The target was late endosomal/lysosomal adaptor and MAPK and MTOR activator 5 from Synchytrium, possibly just one domain of it: MEKDLTSALDALANTPKVKGVIAVDSQGLPLGHRGSAEASASPLFESISSKATKIVSQISNGTGLDVLITVESDMQTLYIQRNTDVTIGIYKASQ

The starting binder was an antibody Fv: VH: QVQLVQSGAELKKPGSSVKVSCKASGYTFTSYDMNWVKQAPGQGLEWIGRINPGNGGTHYNQDFKDKATLTVDKSTNTAYMELSSLRSEDTAVYYCARSKSRTRLDWGQGTLVTVSS VL: DIQMTQSPSTLSASVGDRVTITCKASENIFISLSWYQQKPGKAPKLLIYGAFFRKTGVPSRFSGSGSGTDFTLTISSLQPDDFATYYCGQGKSFVSTFGQGTKVEVK

The site spanned the target's N-terminal helix, a second helix leading into the Asn61–Leu68 loop, and the strands flanking Thr84. HC and LC mark the antibody's heavy and light chains, each numbered sequentially, and unmarked residues are the target's.

All structures and binding outcomes here were predicted computationally, not measured. Each variant was built on and compared with the best design so far, called the reference.

## HC Arg104Met

HC Arg104, in CDR-H3, hydrogen-bonded to Thr84. Methionine was predicted to be damaging. The variant had no reliable pose, but the likely cost was losing a polar group to pair with the threonine.

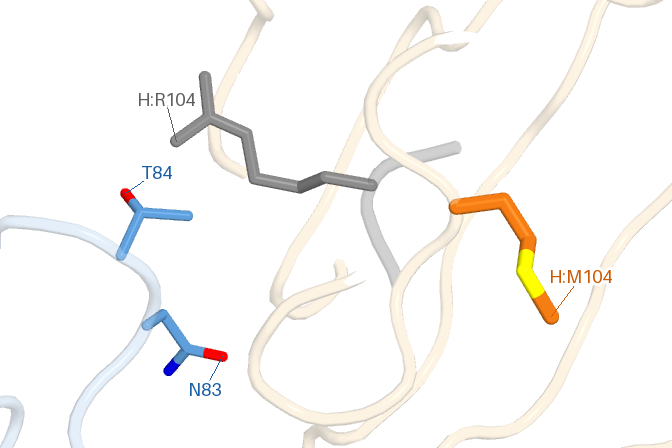
HC Arg104Met near Asn83 and Thr84, with the old side chain gray, the new one orange and target residues blue. Each close-up shows one of several predicted models, with close polar atoms joined by dashes; the text follows the consensus of the predictions, so the two can differ.

## HC Gly57Asn

HC Gly57, in CDR-H2, only grazed Asn61. The mutation was predicted to weaken binding and left the pose uncertain. So faint a contact explained little, though the loop may have needed glycine's backbone freedom.

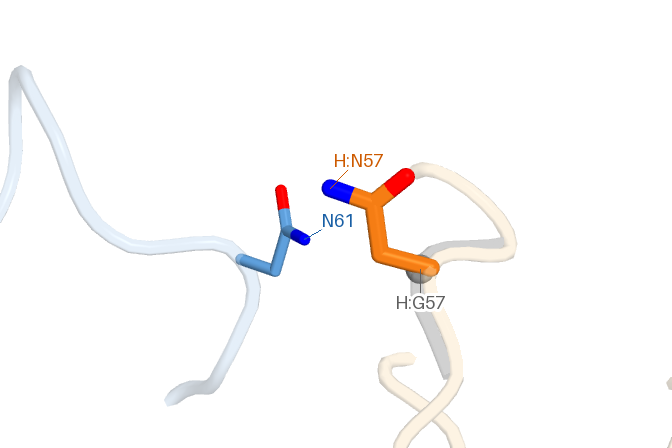
HC Gly57Asn beside Asn61.

## LC Ser32Arg

LC Ser32, in CDR-L1, made a hydrogen bond to Gln81. Arginine here was predicted to be severely damaging. No convincing complex emerged, perhaps because the long, charged side chain could not fit where serine had.

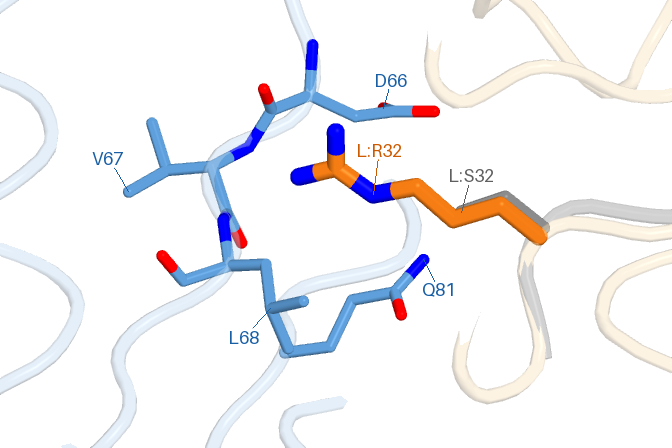
LC Ser32Arg with Asp66, Val67, Leu68 and Gln81.

## LC Phe30Leu and LC Lys92Gln

LC Phe30 lay against Leu68, Tyr79, Gln81 and Ile90, while LC Lys92, in CDR-L3, had no consistent contact. Together the mutations were predicted to strengthen binding, and this variant became the reference.

LC Leu30 touched its patch only lightly, while LC Gln92 hydrogen-bonded to Gln81. The heavy chain also traded several contacts along the target loop. The new amide pairing may have helped, but neither mutation was tested alone.

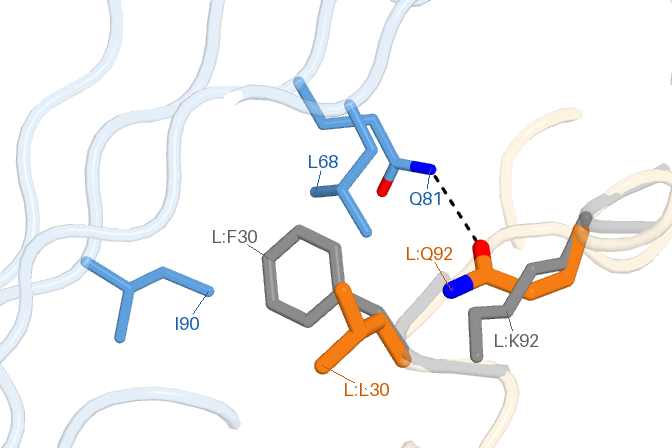
LC Phe30Leu and LC Lys92Gln with Leu68, Gln81 and Ile90.

## HC Arg104Thr and LC Ser32Thr

The old residues hydrogen-bonded to Thr84 and Gln81, respectively. The double mutation was predicted to weaken binding sharply, and no dependable pose remained. Threonine can hydrogen-bond, but its branched shape may have suited one site poorly, or both.

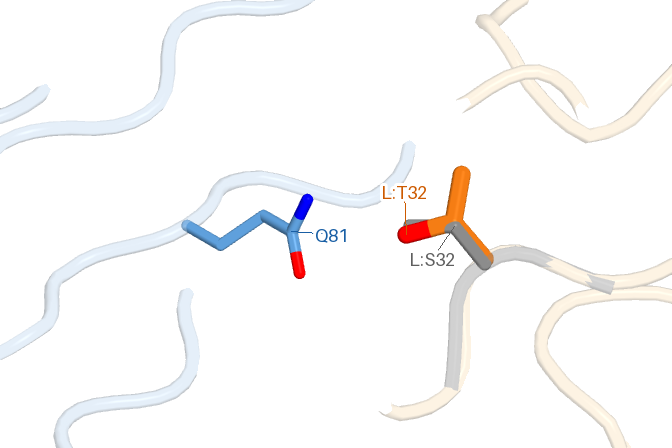
LC Ser32Thr, one of the two mutations, beside Gln81.

## HC Asp33Ala

HC Asp33, in CDR-H1, rested against Thr63 and hydrogen-bonded to its backbone. Alanine was predicted to be highly damaging. The pose became uncertain, plausibly because the loop had lost the carboxylate that held it.

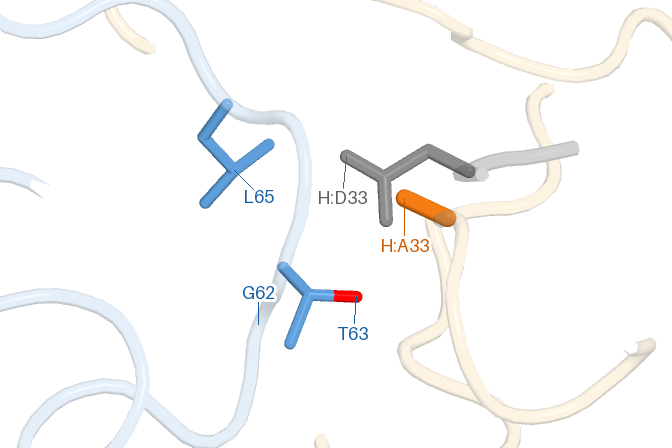
HC Asp33Ala with Gly62, Thr63 and Leu65.

## HC Gly57Ser

This variant put serine at the glycine that brushed Asn61. Binding was predicted to weaken greatly, with no trustworthy pose. That even a small side chain was so costly suggested a need for glycine itself.

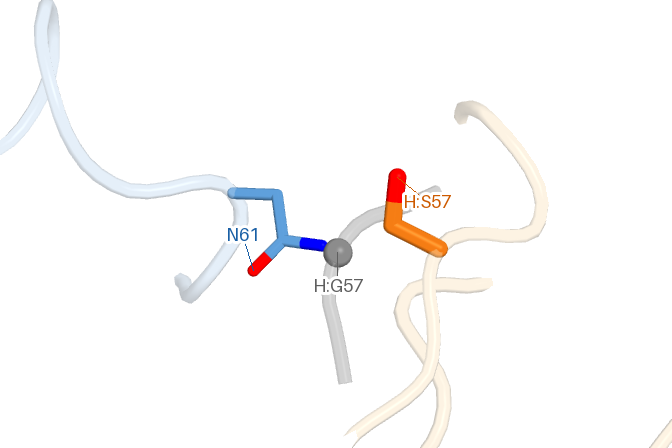
HC Gly57Ser beside Asn61.

## LC Leu30Val

LC Leu30 made light contact with Leu68, Gln81 and Ile90. Valine was predicted to be tolerated, without a gain, so leucine stayed. LC Val30 sat against Leu68 and Tyr79, suggesting that this largely hydrophobic patch accepted more than one aliphatic shape.

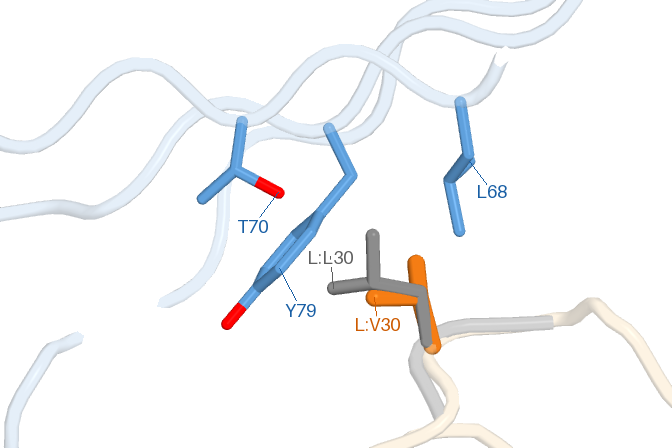
LC Leu30Val with Leu68, Thr70 and Tyr79.

## LC Arg54Asp

LC Arg54, in CDR-L2, held Asp4 through a salt bridge and a backbone hydrogen bond. Reversing the charge was predicted to be very damaging. The variant could not be placed reliably, probably because attraction had become repulsion between two carboxylates.

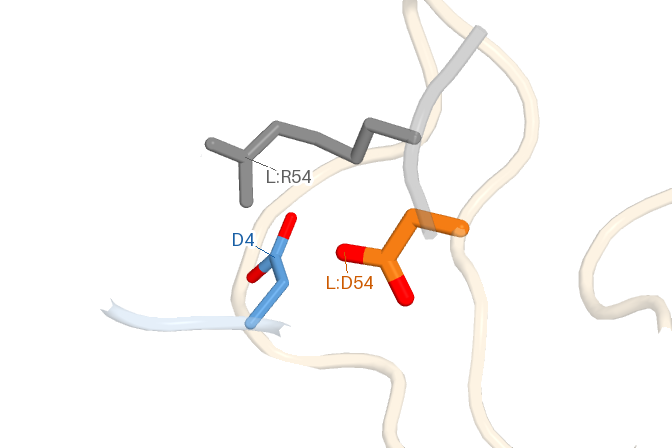
LC Arg54Asp beside Asp4.

## HC Arg104Asp

In the reference, HC Arg104 still hydrogen-bonded to Thr84. Aspartate was predicted to be advantageous and was carried forward.

HC Asp104 kept a hydrogen bond to Thr84 and nestled against it, and HC Ser101 gained both kinds of contact too. A short hydrogen-bond acceptor may have let CDR-H3 settle closer. Positive charge was evidently unnecessary here.

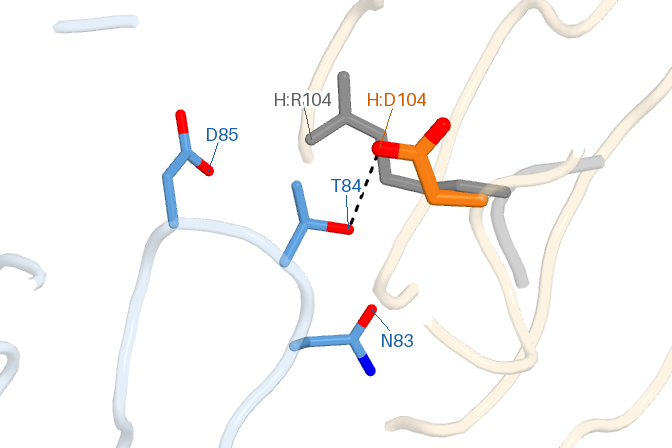
HC Arg104Asp with Asn83, Thr84 and Asp85.

## LC Phe52Ser

LC Phe52, in CDR-L2, covered Ser7, Ala8 and Ala11 on the N-terminal helix. Serine was predicted to weaken binding substantially.

LC Ser52 merely skimmed Asp4 and Ala8. LC Phe53 also lost Met1 and Asp4, and LC Arg54 lost its backbone hydrogen bond. The helix's small side chains probably left a flat surface that needed a broad ring to cover it.

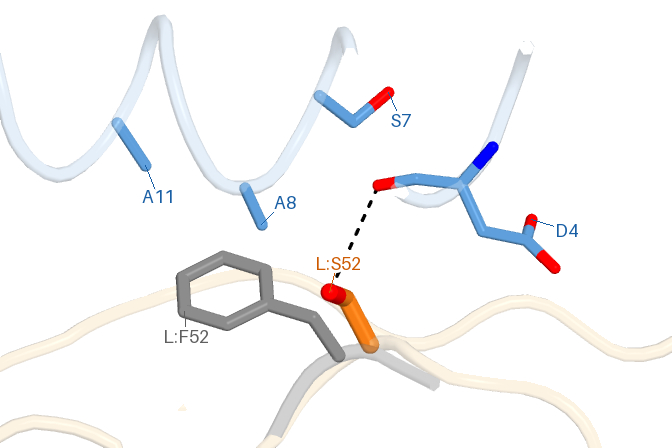
LC Phe52Ser with Asp4, Ser7, Ala8 and Ala11.

## HC Arg102Met

HC Arg102, in CDR-H3, leaned on Asp66 and made a backbone hydrogen bond with it, but no salt bridge. Methionine was predicted to strengthen binding, giving a new reference.

HC Met102 lay against Leu65 and formed a backbone-to-backbone hydrogen bond with Gly64. LC Gly91 made a similar bond with Asp66, LC Gln92 reached Leu68, and LC Phe94 reached Ile59. A flexible, nonpolar side chain likely suited Leu65 and helped seat the loop between the chains.

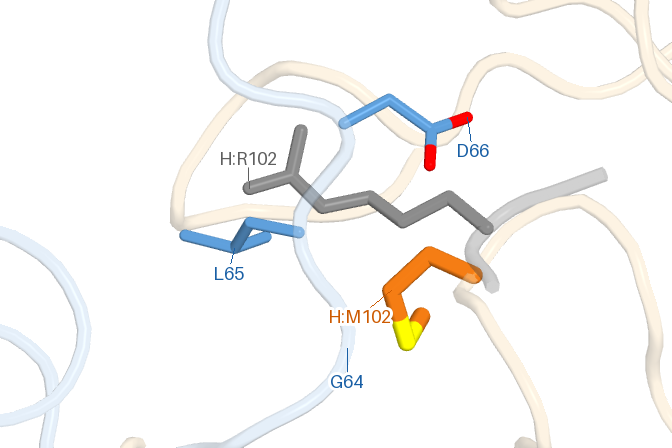
HC Arg102Met with Gly64, Leu65 and Asp66.

## HC Asn52Leu

HC Asn52, in CDR-H2, was by now in only marginal contact with Asn61 and Thr63. Leucine was predicted to be tolerated but no better, and was not kept. It touched the same residues just as faintly, so the position seemed to contribute little.

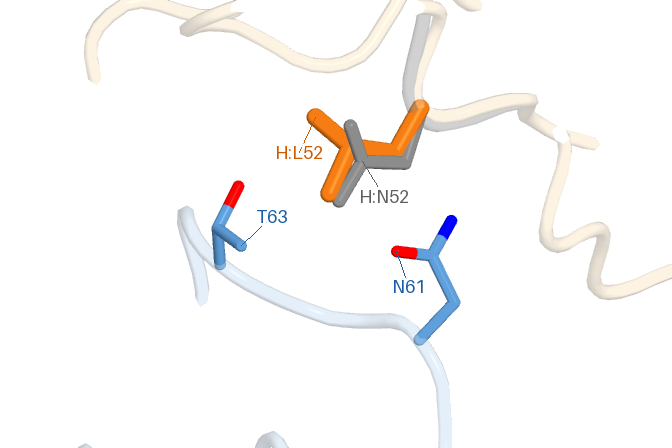
HC Asn52Leu with Asn61 and Thr63.

## LC Gly91Trp

LC Gly91, in CDR-L3, was bonded backbone to backbone with Asp66. The prediction for tryptophan was severely damaging. LC Trp91 lost that bond and only brushed Leu65 and Asp66, its bulk presumably holding the two main chains apart.

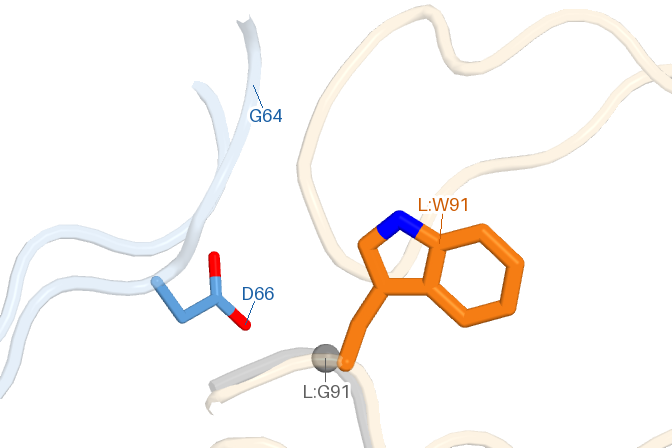
LC Gly91Trp with Gly64 and Asp66.

## HC Asp33Arg

HC Asp33 contacted Gly62 and Thr63, hydrogen-bonding to both the backbone and side chain of Thr63. Arginine was predicted to weaken binding.

HC Arg33 still hydrogen-bonded to the backbone of both residues, but the bond to the Thr63 side chain disappeared, as did that between HC Met102 and Gly64. The longer residue may have nudged the loop out of position.

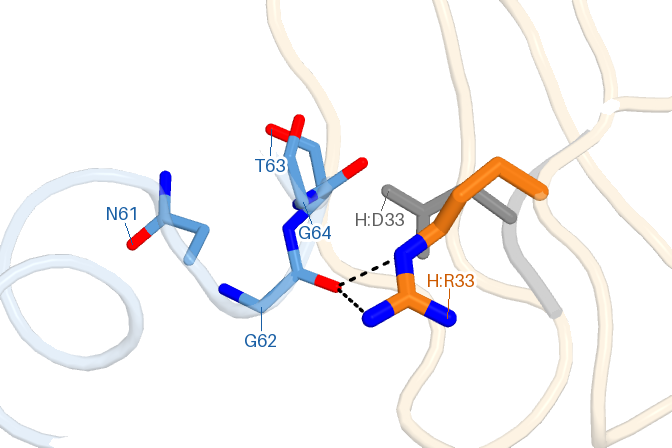
HC Asp33Arg with Asn61, Gly62, Thr63 and Gly64.

## LC Tyr49Ile

The framework residue LC Tyr49 sat at the fringe of Met1, Asn83 and Thr84. Isoleucine was predicted to leave binding about unchanged, so tyrosine remained. LC Ile49 met Thr84 while HC Lys100 lost it, and gains and losses elsewhere apparently balanced out.

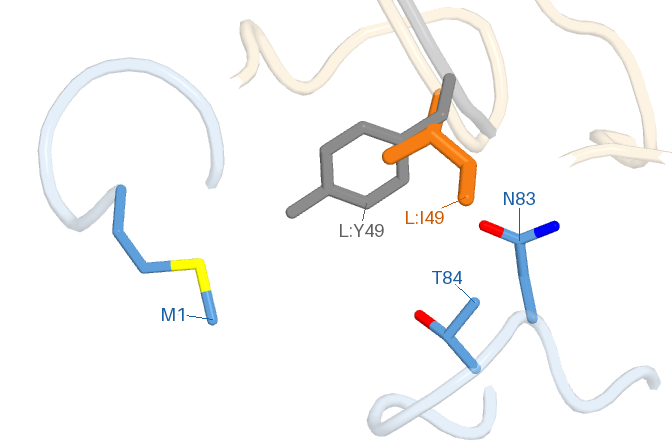
LC Tyr49Ile with Met1, Asn83 and Thr84.

## HC Asp33Gly

This mutation removed the side chain that touched Gly62 and hydrogen-bonded to Thr63. It was predicted to be damaging, and HC Gly33 had no lasting target contact. As with alanine, the missing carboxylate was the likely cause, though the contacts did not explain why alanine's penalty, against an earlier reference, was larger.

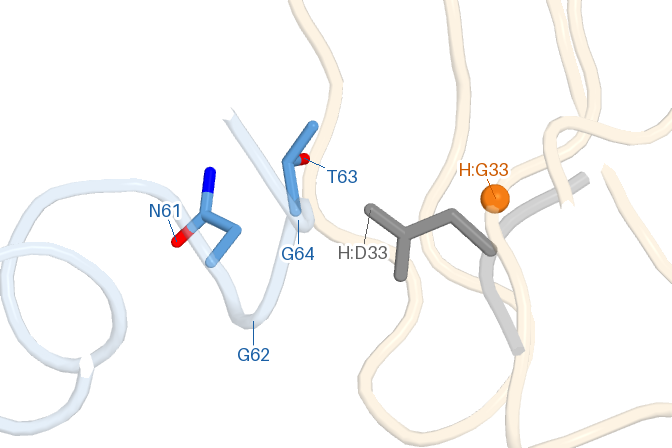
HC Asp33Gly with Asn61, Gly62, Thr63 and Gly64.

## The best design

The best design was the HC Arg102Met variant, which also carried HC Arg104Asp, LC Phe30Leu and LC Lys92Gln: VH: QVQLVQSGAELKKPGSSVKVSCKASGYTFTSYDMNWVKQAPGQGLEWIGRINPGNGGTHYNQDFKDKATLTVDKSTNTAYMELSSLRSEDTAVYYCARSKSMTDLDWGQGTLVTVSS VL: DIQMTQSPSTLSASVGDRVTITCKASENILISLSWYQQKPGKAPKLLIYGAFFRKTGVPSRFSGSGSGTDFTLTISSLQPDDFATYYCGQGQSFVSTFGQGTKVEVK

It was predicted to bind far better than the starting antibody, with a confidently modelled interface.

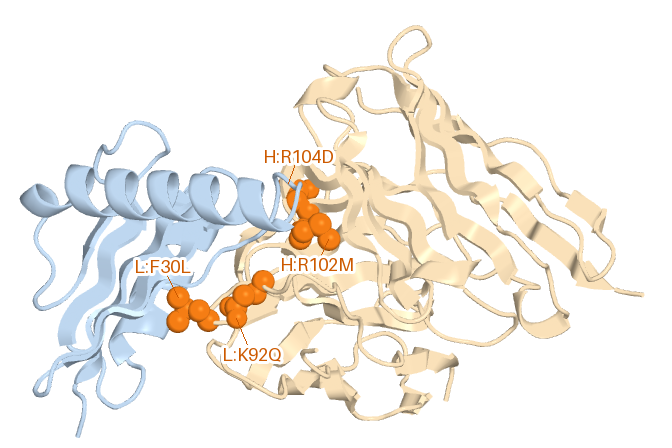
The final complex, with the target pale blue, the binder pale orange and side chains that differ from the start as orange spheres.

## What the target wanted

Along the Asn61–Leu68 loop, the predictions favored aspartate at HC 33 for Thr63, methionine at HC 102 for Leu65, and glycine at LC 91 to allow backbone pairing with Asp66. LC Phe94 added hydrophobic contact with Val56, Ile59 and Leu65. On the N-terminal helix, they favored an aromatic ring at LC 52, alongside LC Phe53, and a positive charge at LC 54 facing Asp4.

Around Gln81, the favored arrangement was a small serine at LC 32, with leucine or valine at LC 30 and glutamine at LC 92. Near Thr84, aspartate did best at HC 104, although HC Lys100 and HC Ser101 made the clearest contacts with that residue in the final model.

HC 52 and LC 49 each tolerated an aliphatic replacement. The predictions argued against adding a side chain at HC 57, adding bulk at LC 32 or LC 91, shrinking LC 52, putting an acid opposite Asp4, using methionine at HC 104, or replacing HC Asp33.